# Nanobody design against a bacterial GIY-YIG nuclease family protein

Target sequence: MKITWKRCFTYKDACDYTGVIYLHEWDEKPFYWGKAHNSFFGGHQRKHNTNKMSGRYNSGYSHWIEGCLRHGASLYIGELDTEALNSINEVENYLMSTYASEMNKKKSIFKELNLLHEGEIPKSIIRYIN

Starting nanobody (VHH): QVQLVETGGGSVQAGDSLTLSCAASERISNIPILGWYRQVPGKEREPVAALFVKYGITNYADSVEGRFTISRDNAKNTMYLRMSSLKPEDTAVYYCAALGLSSSNQLKLYWGQGTQVTVSS

The site combined a helical face of the target (G60, Y61, H63, W64, H71), aromatic strand residues (W26, F31, Y32) and the loop from E102 to K105. All three binder CDRs and part of the framework touched it. Numbering is sequential along each chain and follows no antibody scheme.

All structures and binding outcomes here were computed, not measured. Each candidate was made from, and compared with, the best design so far, called the working design.

## 1. L34Q+T58N+L107I+L109S

With these replacements, the complex was predicted to be less stable. Binder L107 had rested against target Y32, Y61 and M103, and binder L109 against target G60, Y61 and W64. The candidate could not be placed reliably, leaving the cause unclear.

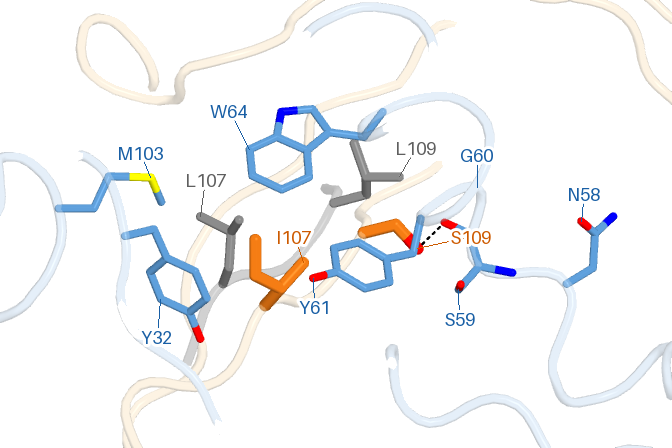
L107I and L109S near target Y32, Y61 and W64, with old side chains gray, new ones orange and target residues blue. Here and below, any dashes link polar atoms that lie close in one sampled model; the text goes by what most predictions agree on, which may be fewer bonds.

## 2. Y55E+L99D+L101R+N105Q

This change seemed to hurt predicted binding badly. It put charges where binder Y55, L99 and L101 had covered target W26, W64, Y32 and M103. Burying charge is costly, but no dependable pose emerged to support that explanation.

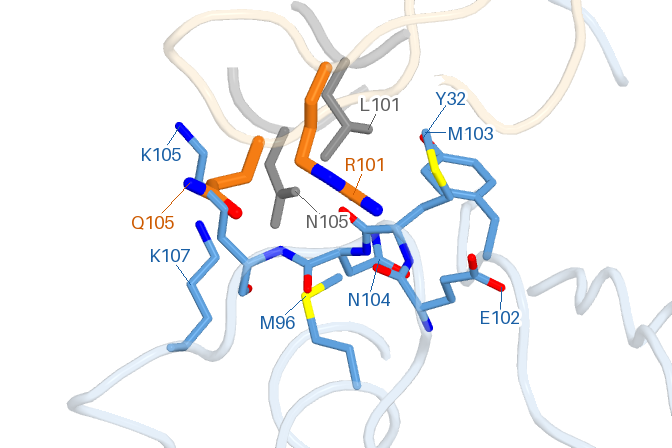
N105Q and L101R, laid onto the earlier pose, near target Y32, M103 and K105.

## 3. Y55R

The predictions made Y55R a winner, and it became the working design. Tyrosine had simply leaned on target W26. Arginine kept that contact, hydrogen-bonded to the W26 backbone and formed salt bridges with target D27 and E102, while binder K54 lost its bridge to E102. A long, positive side chain probably suited this acidic edge.

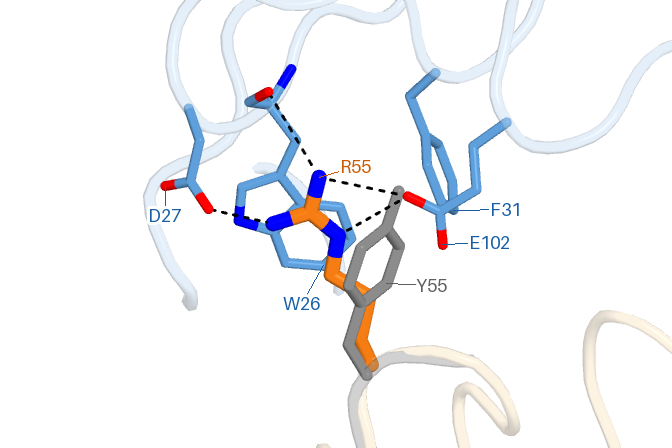
Y55R near target W26, D27 and E102, with the old binder laid onto the new pose.

## 4. R55F

With R55F, the modelled complex was less stable. Phenylalanine lay against target W26 and F31 but could not reproduce arginine's hydrogen bond or salt bridges. Binder K54 regained its bridge to target E102, apparently without making up the difference.

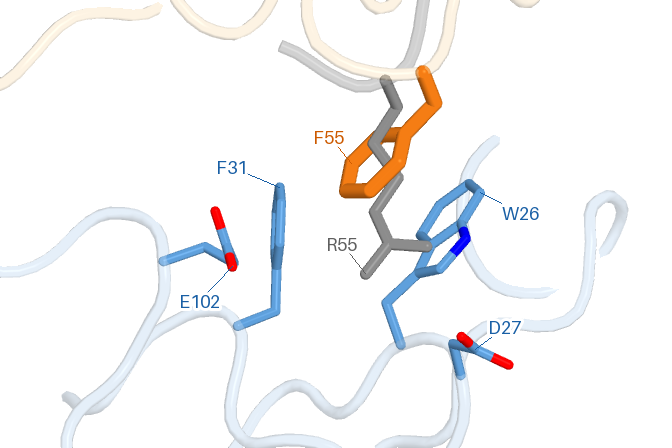
R55F beside target W26, D27, F31 and E102.

## 5. F52G

F52G appeared to hurt computed binding severely. The binder's ring had nestled against target W26, W64 and C68, whereas glycine made no lasting contact. Removing it probably left a hydrophobic gap and may have loosened CDR2.

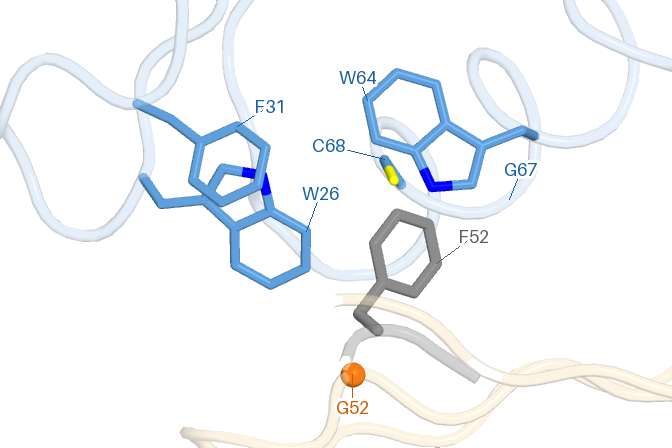
F52G beside target W26, W64 and C68.

## 6. F52A+R55K+N59I+L99T

This candidate was a heavy loser for predicted binding. It shrank binder F52 and L99, which had both touched target W64, and removed the binder N59 amide that had hydrogen-bonded to target H71. With no trustworthy pose, the loss could not be traced further.

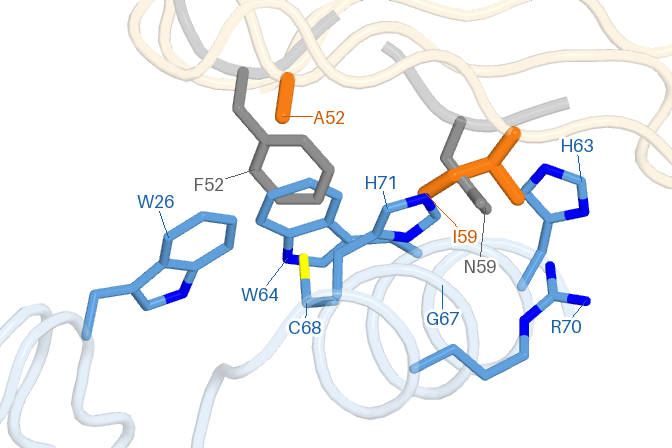
N59I and F52A near target W26, W64 and H71.

## 7. P32L+I33L+K54R+L101I

With these replacements, the complex was predicted to be more stable, and all were carried forward. Binder P32 had touched target M103; in a shifted pose, leucine also reached target F31 and W64. Binder R54 exchanged lysine's hydrogen bond to the target E102 backbone for a salt bridge and added packing against target F31 and M103.

Binder L33 stayed on target W64, and position 101 moved from target N104 and K105 to Y32 and M103. Fuller hydrophobic coverage plausibly helped, though no replacement was isolated.

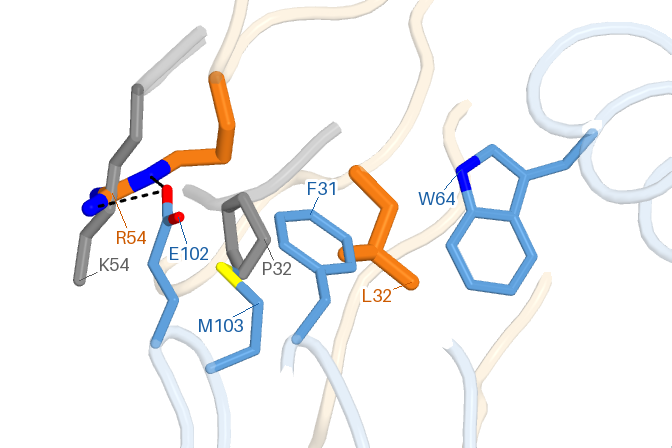
K54R and P32L against target F31, W64, E102 and M103.

## 8. L33E+L99H+L107I

This combination seemed to hurt modelled binding. Binder E33 set a charge against target W64, and H99 left target Y61 and W64 for G60. Binder I107 kept its packing but lost a backbone hydrogen bond to target Y61. The aromatic patch may have disfavored polar partners.

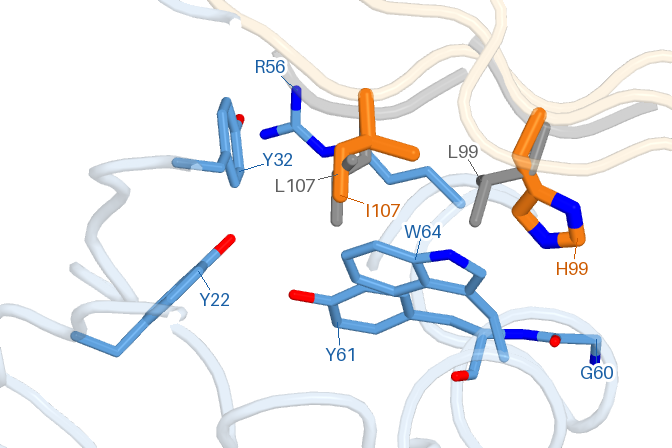
L107I and L99H near target Y32, G60, Y61 and W64.

## 9. N59S+Q106R+L109S

This candidate was a predicted winner and became the working design. Binder Q106 had only grazed target Y32, whereas arginine formed a salt bridge with target E92, despite the nearby positive charge of target K35. Binder position 59 remained peripheral, and S109 gave up leucine's contacts with target G60 and Y61. The new bridge may explain the gain, but it was not tested alone.

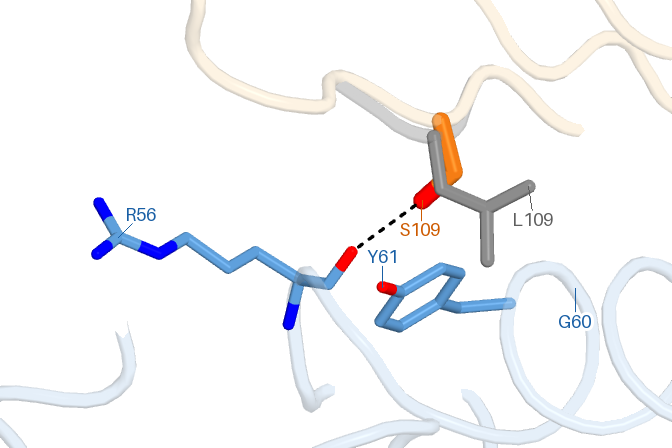
L109S near target R56, G60 and Y61.

## 10. L33V+R55V+N105G+L107P

Once the binder acquired these replacements, the computed complex was far less stable. They removed the charge of binder R55 and the N105 side chain, which had hydrogen-bonded to target N104 and K105. Proline may also have distorted CDR3, but the pose was too uncertain to tell.

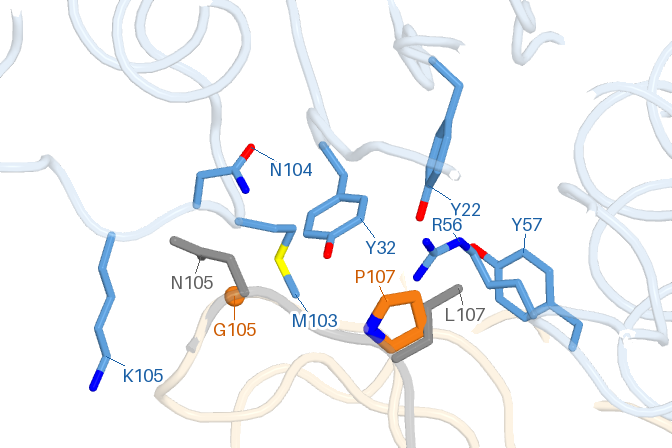
N105G and L107P near target Y32, N104 and K105.

## 11. L32F+R55K+N105K+L107E

This change seemed to hurt predicted binding greatly. Binder K55 preserved arginine's salt bridges, and F32 traded target F31 for Y32. Binder N105K lost the hydrogen bonds to target Y32, N104 and K105, while binder E107 left target Y61 and hydrogen-bonded to target Y22 and Y32. Disrupted CDR3 contacts were a plausible contributor.

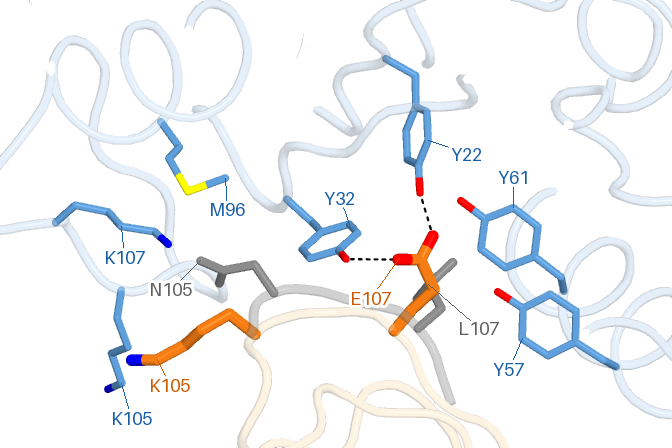
N105K and L107E near target Y22, Y32, Y61 and K105.

## 12. N30D+R55Y+L107M

These replacements came out as a loser for predicted binding. Binder Y55 hydrogen-bonded to target D27 but lacked arginine's salt bridges, consistent with the earlier comparison of these residues. The pose shifted, and new contacts, including binder M107 with target W64 and binder R54 with target D27, apparently did not compensate.

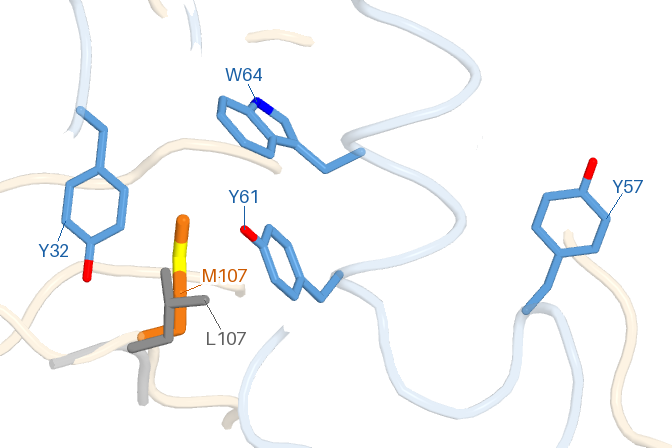
L107M against target Y32, Y61 and W64.

## 13. L32F

With L32F alone, the complex was expected to be less stable. Phenylalanine retained leucine's contacts with target F31, W64 and M103 and added target Y32. The contacts did not explain the loss; the rigid ring may have fitted less comfortably.

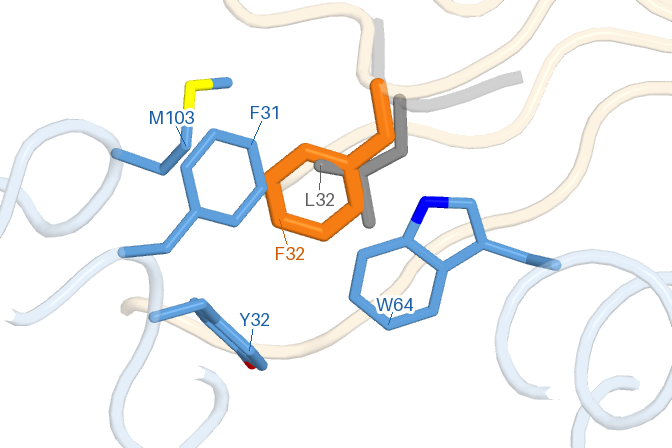
L32F among target F31, Y32, W64 and M103.

## 14. I31R+L32D+I101L

This combination appeared to hurt modelled binding sharply. In a shifted pose, binder D32 lost leucine's hold on target F31, W64 and M103, and binder R54 and R55 also left F31. Binder L101 returned to target N104 and K105. Although binder R31 hydrogen-bonded to the target M103 backbone, the lost packing probably mattered more.

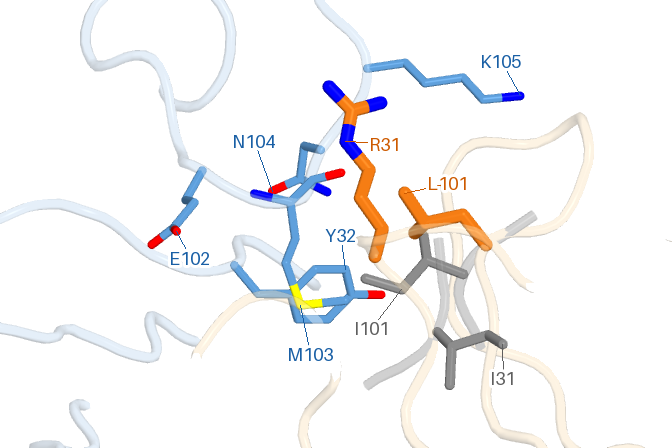
I101L and I31R near target Y32, M103, N104 and K105.

## 15. I101S

The predictions marked I101S as a loser for binding. Isoleucine had sat against target Y32 and M103, which serine scarcely reached. It was probably too small and polar for that surface.

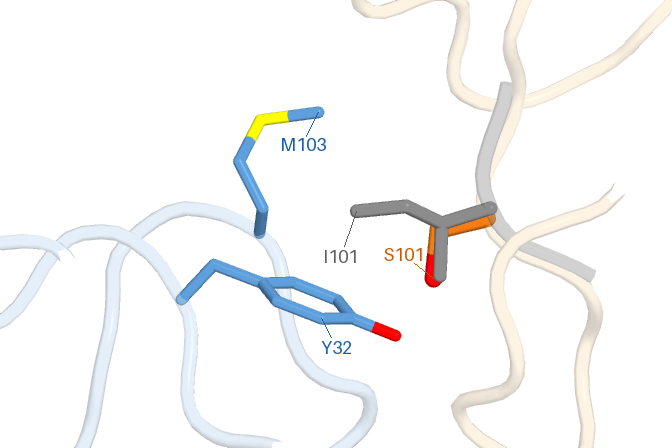
I101S beside target Y32 and M103.

## 16. L32Y

With L32Y, the predicted complex was far less stable. Tyrosine still touched target W64 and M103, but both it and binder R54 lost contact with target F31. As with phenylalanine, a ring seemed a poor fit, and the hydroxyl may have added a burial cost.

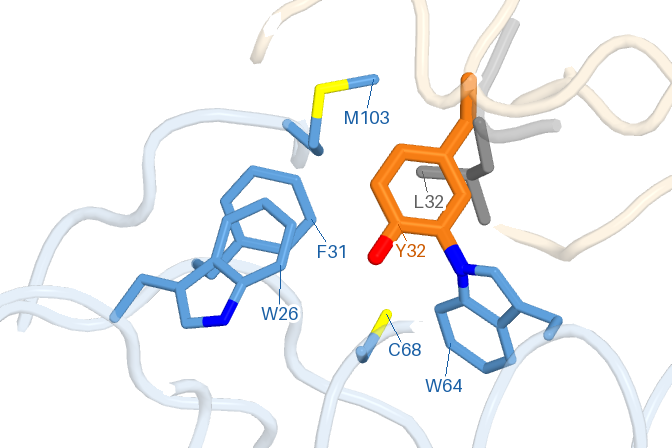
L32Y near target F31, W64 and M103.

## The final design

Candidate 9 was the best overall, carrying P32L+I33L+K54R+Y55R+N59S+L101I+Q106R+L109S. It was predicted to bind far better than the start, with a confidently modelled interface.

Final sequence: QVQLVETGGGSVQAGDSLTLSCAASERISNILLLGWYRQVPGKEREPVAALFVRRGITSYADSVEGRFTISRDNAKNTMYLRMSSLKPEDTAVYYCAALGISSSNRLKSYWGQGTQVTVSS

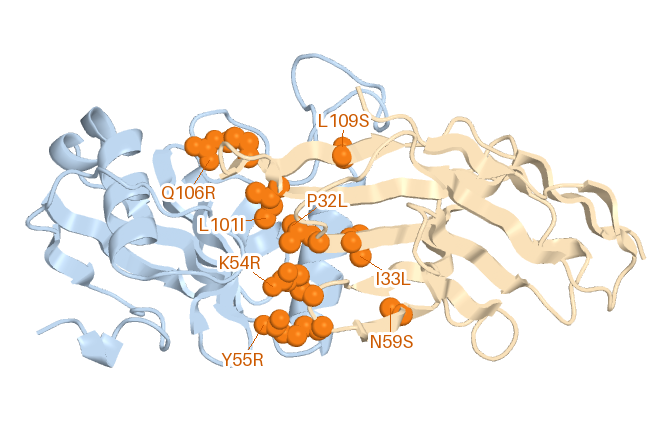
The final complex, with the target pale blue, the binder pale orange and side chains that differ from the start as orange spheres.

## What the target wants from a binder

The predictions favored a hydrophobic center. Binder F52 supplied a ring against target W64 and C68, L32 an aliphatic chain among target F31, W64 and M103, and I101 nonpolar bulk against target Y32 and M103. Binder L33, L99 and L107 completed this surface, though they were only varied in combinations.

Around that center, the models favored arginine at binder position 55, facing target D27 and E102. Combined replacements gave less direct support to binder R54 near target E102, binder R106 near target E92, and binder N105 hydrogen-bonding to target N104 and K105.

The predictions argued against stripping the side chain from binder position 52, placing aromatics at 32 or 55, or using serine at 101. More tentatively, they disfavored charged side chains in the hydrophobic center.